# Side-chain swaps in a minibinder against a DUF2946 protein

The starting design is a helical minibinder of 70 residues that lays its third helix across the target, a DUF2946 domain-containing protein. Every structure and outcome here comes from computation, not from measurement.

Target sequence: MDDLVRQAMAKWPNVPDCYGWLGLDARGNWWMRDDRAQAAGAFDSGLPGARGSLLKHEKLIDFIQRNYASDARGCWYFQNGPQRVFVELEATPWIWRLQAPAPAQAQAPAQAQAQAQDAPSAGPLPQVSVHAHTGTPAEWRSCLLDETGRLYLHTTLGLGLVHTQDMTVAADWVEAGRWQPEAVLAAELPARYGFVRSPADFART

Starting design: MEEEELYSLLEKIDFLLKNKDKINEKDIELMDYLFSRASKILSKEEFSSELRFWYMILWMSYIIYREEQQ

On the binder's third helix, Phe53, Met56 and Met60 cover a hydrophobic patch that includes target Trp21, Met32, Leu60 and Phe63. Near the end of that helix, Glu67 and Glu68 form salt bridges with target Arg66 and Lys59, respectively. The second helix rests against the target loop carrying Trp12 and Asn14.

Each trial changes the binder and is compared with the working design, meaning the best one so far.

1. Does S36F+F53W make the binder less sticky? No, it is predicted to become stickier, and both swaps enter the working design. On the second helix, Phe36 keeps serine's contact with target Trp12 and adds Pro13. On the third, Trp53 keeps target Trp21, Met32 and Asp34 and adds Arg33. Binder Asp32 and Leu42 also meet the target loop, while binder Arg52 gains a hydrogen bond to the backbone of target Asp17. Larger rings plausibly bury more surface, but neither swap can be credited alone.

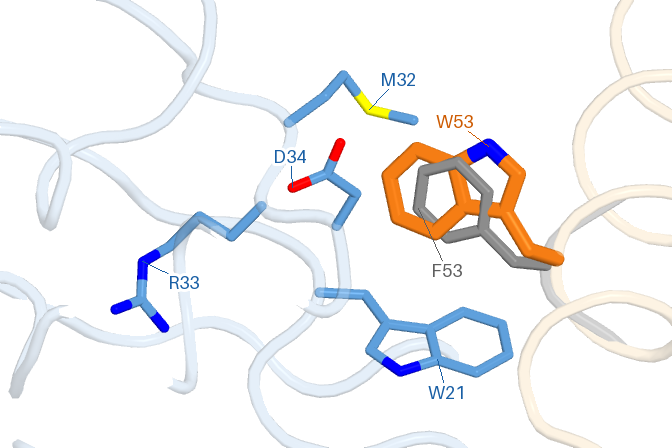
F53W, with the old side chain in gray, the new one in orange, and target Trp21, Met32, Arg33 and Asp34 in blue. Dashes in these pictures mark polar contacts in a single prediction; a bond that most other predictions lack is treated as absent in the text.

2. What is the verdict on W53F+I64V: tighter, looser or the same? Predicted binding is about the same, so the working design stands. Phe53 gives up target Arg33, while Val64, late in the third helix, touches target Lys59 and Leu60 just as isoleucine does. Binder Glu68 loses its salt bridge, but new contacts with target Met32 may offset the losses.

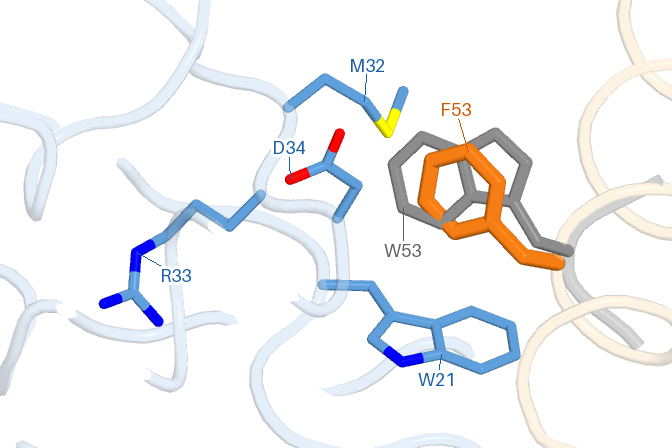
W53F beside target Trp21, Met32, Arg33 and Asp34.

3. Would S43Y compromise the binder's hold? Yes, the modelled hold is far weaker, and the swap is dropped. Ser43, on the second helix, only grazes target Pro13, Asn14 and Pro16. Tyrosine leans on Pro13, but the third helix loses contacts with target Leu4, Met32 and Phe63. A bulky ring here may tilt the binder off its main patch.

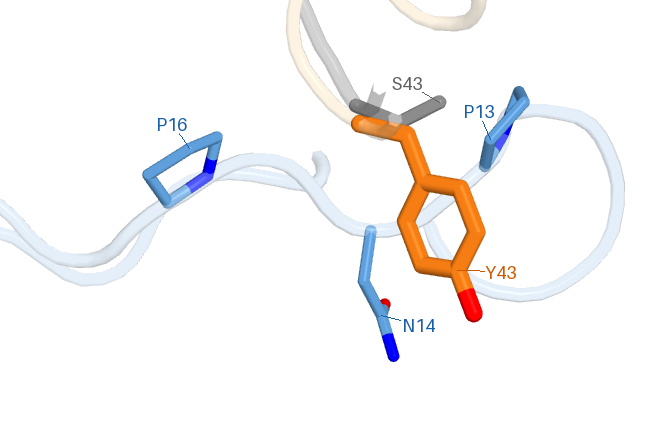
S43Y near target Pro13, Asn14 and Pro16.

4. What is R52K+I64T likely to do to binding? It is predicted to diminish it greatly, so neither swap is kept. On the third helix, Lys52 stays against target Trp21 but lacks arginine's hydrogen bond to Asp17. Thr64 still meets target Lys59 and Leu60, though it brings a hydroxyl into a greasy contact. Binder Ser49 also loses its hydrogen bond to target Asp35. Either swap, or both, could be responsible.

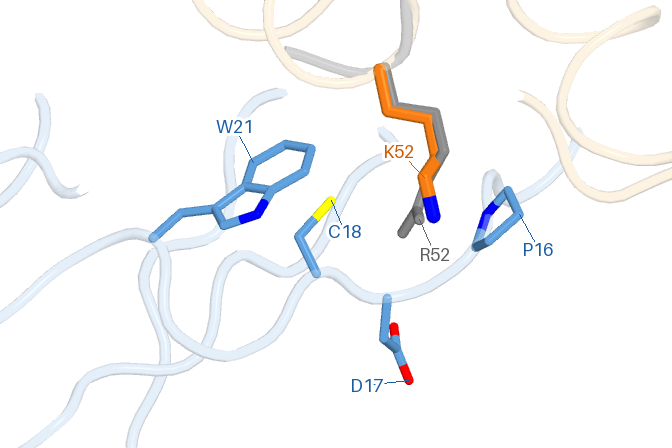
R52K with target Pro16, Asp17, Cys18 and Trp21.

5. True or false: would R52L boost affinity? False; predicted affinity goes down, and Arg52 stays. Leucine keeps target Trp21 and adds Pro16, but its side chain cannot donate a hydrogen bond to the Asp17 backbone. Lysine loses that bond too, which suggests that arginine's reach and guanidinium group both matter.

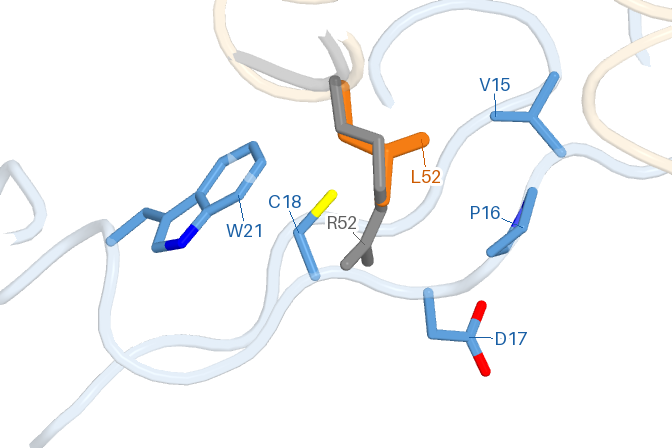
R52L among target Val15, Pro16, Asp17, Cys18 and Trp21.

6. With D32L+M60Y, does the binder become less sticky? Yes, far less by prediction, and the pair is discarded. In the working design, Asp32 on the second helix touches target Trp12, and Met60 nestles among target Leu60, Phe63, Phe78 and Asn80. The variant cannot be placed reliably, so its contacts are unknown. A rigid tyrosine may crowd the pocket, or losing the aspartate may hurt.

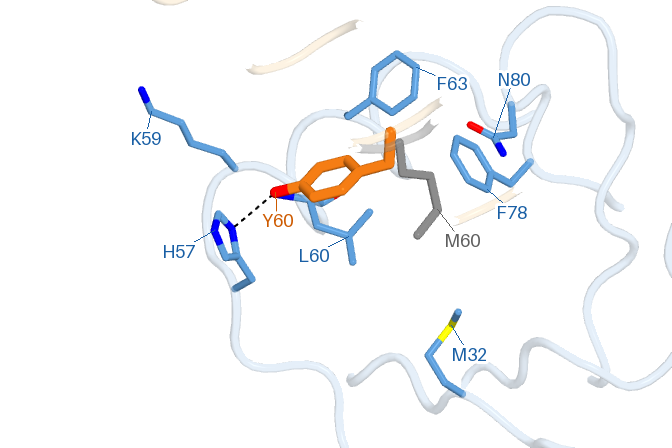
M60Y with target Met32, Leu60, Phe63, Phe78 and Asn80.

7. Is binding tighter, looser or unchanged with D32F+W53F? It is computed to be much looser, and the working design stays. No trustworthy bound arrangement emerges to show what becomes of the contacts with target Trp12 or the Trp21 patch. W53F is tolerated alongside I64V, so suspicion falls on replacing binder Asp32, although that change is not isolated.

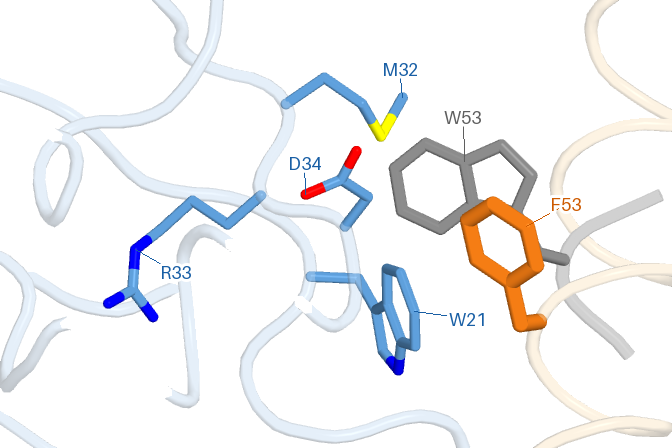
W53F and target Trp21, Met32, Arg33 and Asp34.

8. Is E68L likely to weaken the binder's grip? Yes, the expected grip is far weaker, and the swap is set aside. Glu68 lies against target Lys59 and pairs with its positive charge. Leucine cannot make that salt bridge, and the binder no longer settles into a dependable position. Negative charge may help anchor this end of the helix.

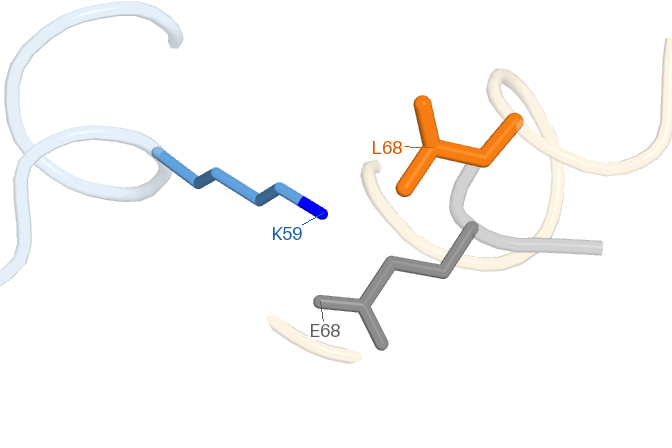
E68L next to target Lys59.

9. How is E68D likely to affect binding? It is predicted to enhance it, and Asp68 joins the working design. Aspartate, one carbon shorter, gives up glutamate's packing against target Lys59 but keeps the salt bridge. Binder Trp59 also gains contact with target Phe63. The shorter acid may hold the same charge pair with less flexibility to lose.

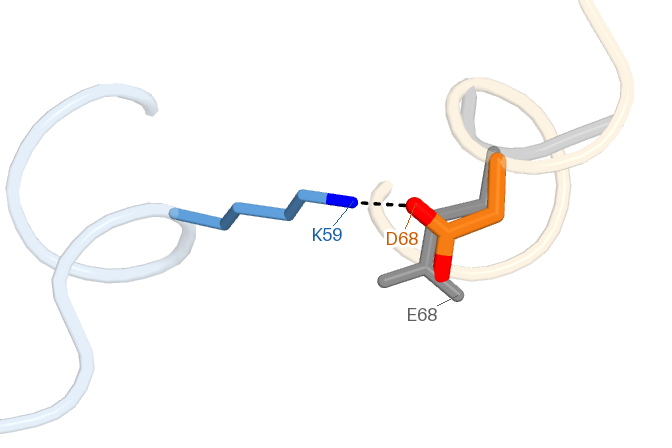
E68D next to target Lys59.

10. E67K raises affinity: true or false? False; computed affinity stays about level, and Glu67 remains. The glutamate sits between opposite charges, attracted by target Arg66 and repelled by target Asp2. Lysine escapes that repulsion, but loses the salt bridge and faces the arginine's like charge. This bridge apparently contributes little overall.

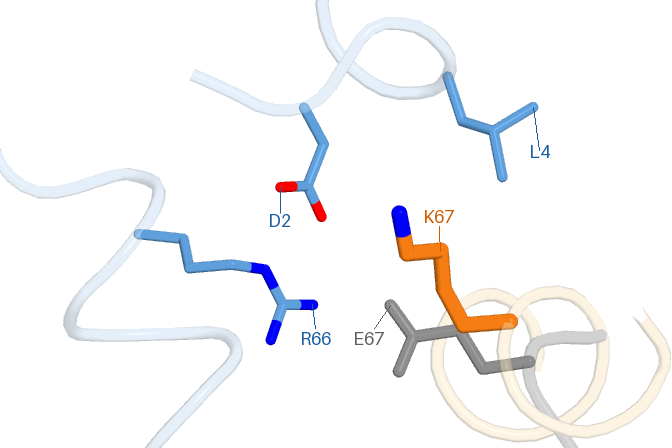
E67K near target Asp2, Leu4 and Arg66.

11. Does E67R leave the binder less sticky? No, it is modelled as about equally sticky, and the swap is not adopted. Arginine reverses glutamate's arrangement, forming a salt bridge with target Asp2 while lying against the like-charged target Arg66. Either way, attraction and repulsion may roughly cancel. Binder Trp59 loses target Phe63 without evident cost.

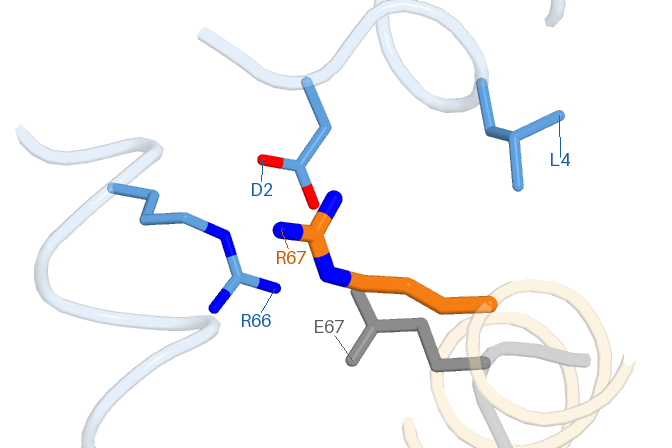
E67R near target Asp2, Leu4 and Arg66.

12. Tighter, looser or the same with L42F? Far looser, according to the prediction, so Leu42 is retained. Both side chains reach from the second helix to target Val15. Binder Trp59 loses target Phe63, but that also happens harmlessly with E67R, so the contacts do not explain the drop. The ring may simply be too bulky.

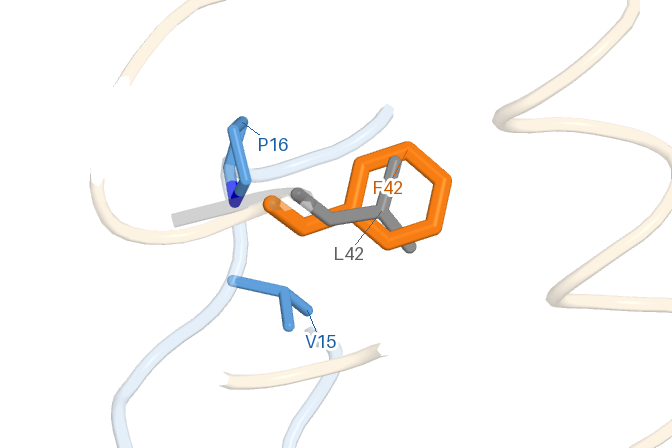
L42F beside target Val15 and Pro16.

13. Would W53R undermine the hold on the target? Yes, the predicted hold weakens, and Trp53 stays. Arginine keeps target Trp21 and Asp34 and gains a salt bridge to Asp35, but leaves Met32 and Arg33. Tryptophan and phenylalanine both cover target Met32, which suggests that aromatic packing is worth more here than a charge pair.

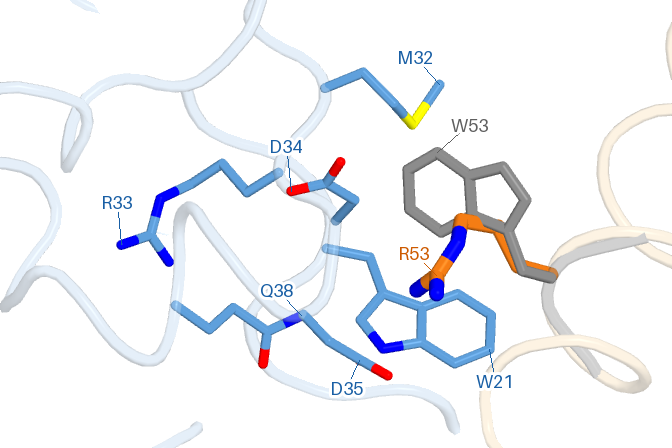
W53R with target Trp21, Met32, Arg33, Asp34 and Asp35.

14. What should W59M do to binding? It is expected to enhance it greatly, and Met59 is carried forward. In the middle of the third helix, methionine keeps tryptophan's contacts with target Trp12, Asn80, Gly81 and Pro82 while releasing Ala8 and Phe63. Backbone hydrogen bonds appear between binder Asp32 and target Trp12, and between binder Met60 and target Asn80. Binder Tyr62 also reaches target Trp12, though binder Ile63 and Arg66 leave target Leu4. The slimmer, flexible side chain probably lets both helices seat more closely.

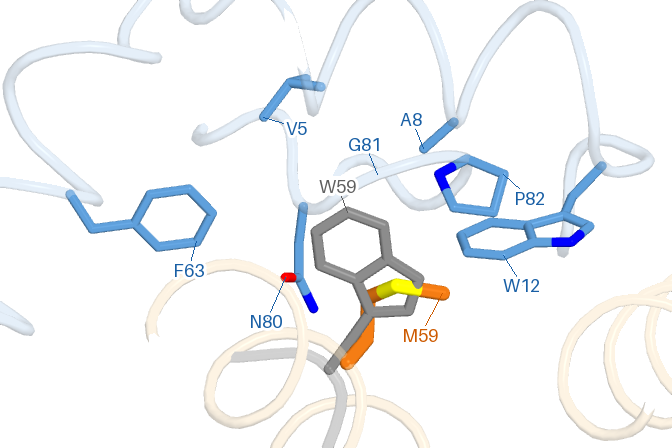
W59M among target Ala8, Trp12, Phe63, Asn80, Gly81 and Pro82.

15. True or false: does K40I increase affinity? False; modelled affinity is essentially level, so Lys40 stays. The lysine, on the second helix, only brushes target Pro13. Isoleucine makes fuller contact with it, but this spot seems too peripheral to matter.

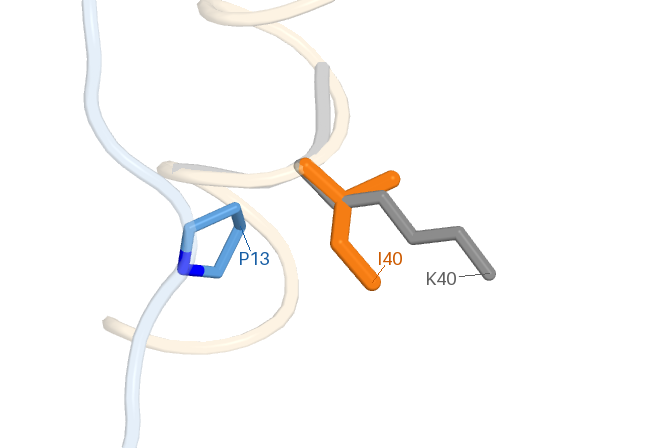
K40I beside target Pro13.

16. Is the binder any less sticky with M56F? No, it is predicted to be about as sticky, and Met56 remains. Phenylalanine preserves the contacts with target Trp21, Met32 and Val85 and the backbone hydrogen bond to Asn80, while trading Gln83 for Phe78. The pocket appears to accept either hydrophobic shape.

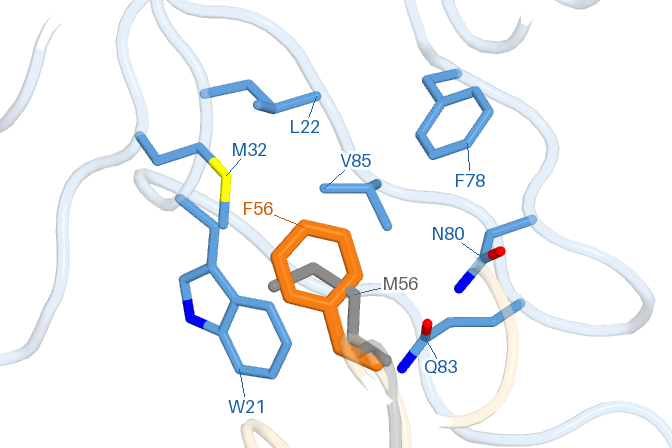
M56F among target Trp21, Met32, Phe78, Asn80, Gln83 and Val85.

17. Does E67H come out tighter, looser or the same? Computed binding is much the same, and the working design keeps Glu67. Histidine rests against target Arg66 without a salt bridge and leaves target Asp2 and Leu4, while the binder's own Arg66 regains that leucine. Losing an attraction and a repulsion together plausibly evens out.

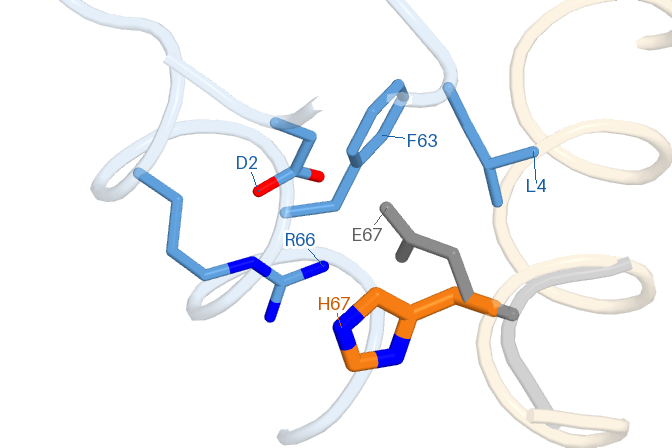
E67H near target Asp2, Leu4, Phe63 and Arg66.

18. Would K40E compromise the binder's grip? Unlikely; the predicted grip hardly changes, and the swap is not kept. Glutamate, like lysine, merely skims target Pro13. Neither has a charged partner on the target, which may be why reversing the charge does so little.

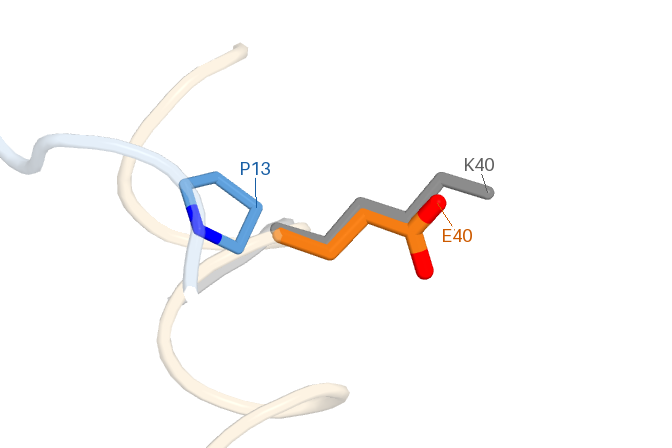
K40E beside target Pro13.

The best design overall carries S36F+F53W+W59M+E68D. It is predicted to bind far better than the starting design, and its interface is modelled with confidence.

Final design: MEEEELYSLLEKIDFLLKNKDKINEKDIELMDYLFFRASKILSKEEFSSELRWWYMILMMSYIIYREDQQ

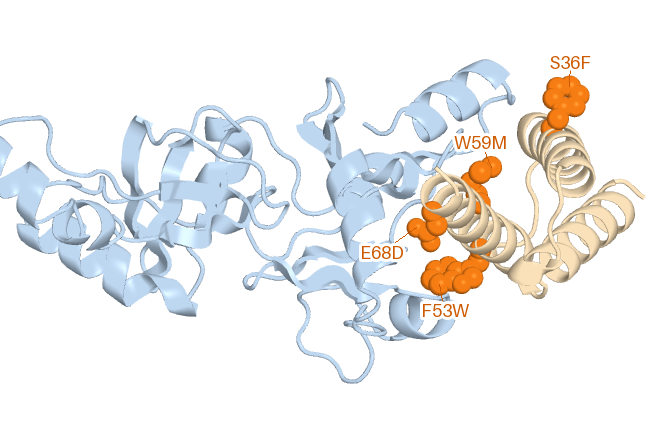
The whole final complex, with the target in pale blue, the binder in pale orange and the side chains that differ from the start as orange spheres.

Against this target, the predictions favor a hydrophobic stripe along the binder's third helix. That means an aromatic ring at position 53 and methionine or phenylalanine at 56, both over target Trp21 and Met32. Binder Met60, Ile63 and Ile64 continue the stripe around target Phe63. The clearest single gain comes from methionine in place of tryptophan at 59, between target Trp12 and the Asn80 to Pro82 segment.

Around that stripe, the predictions favor binder Arg52 for its hydrogen bond to the backbone of target Asp17, and an acid at 68, preferably aspartate, facing target Lys59. On the second helix, they favor Leu42 against target Val15, and Asp32 and Phe36 against target Trp12, though the evidence for the last two comes only from paired swaps.

The changes to avoid in the binder are large rings at 42 or 43, leucine at 52 or 68, and arginine at 53. Lysine at 52, tyrosine at 60, threonine at 64 and hydrophobic residues at 32 are suspect, but none is tested alone. Positions 40 and 67 accept every side chain tried, with little change in predicted binding.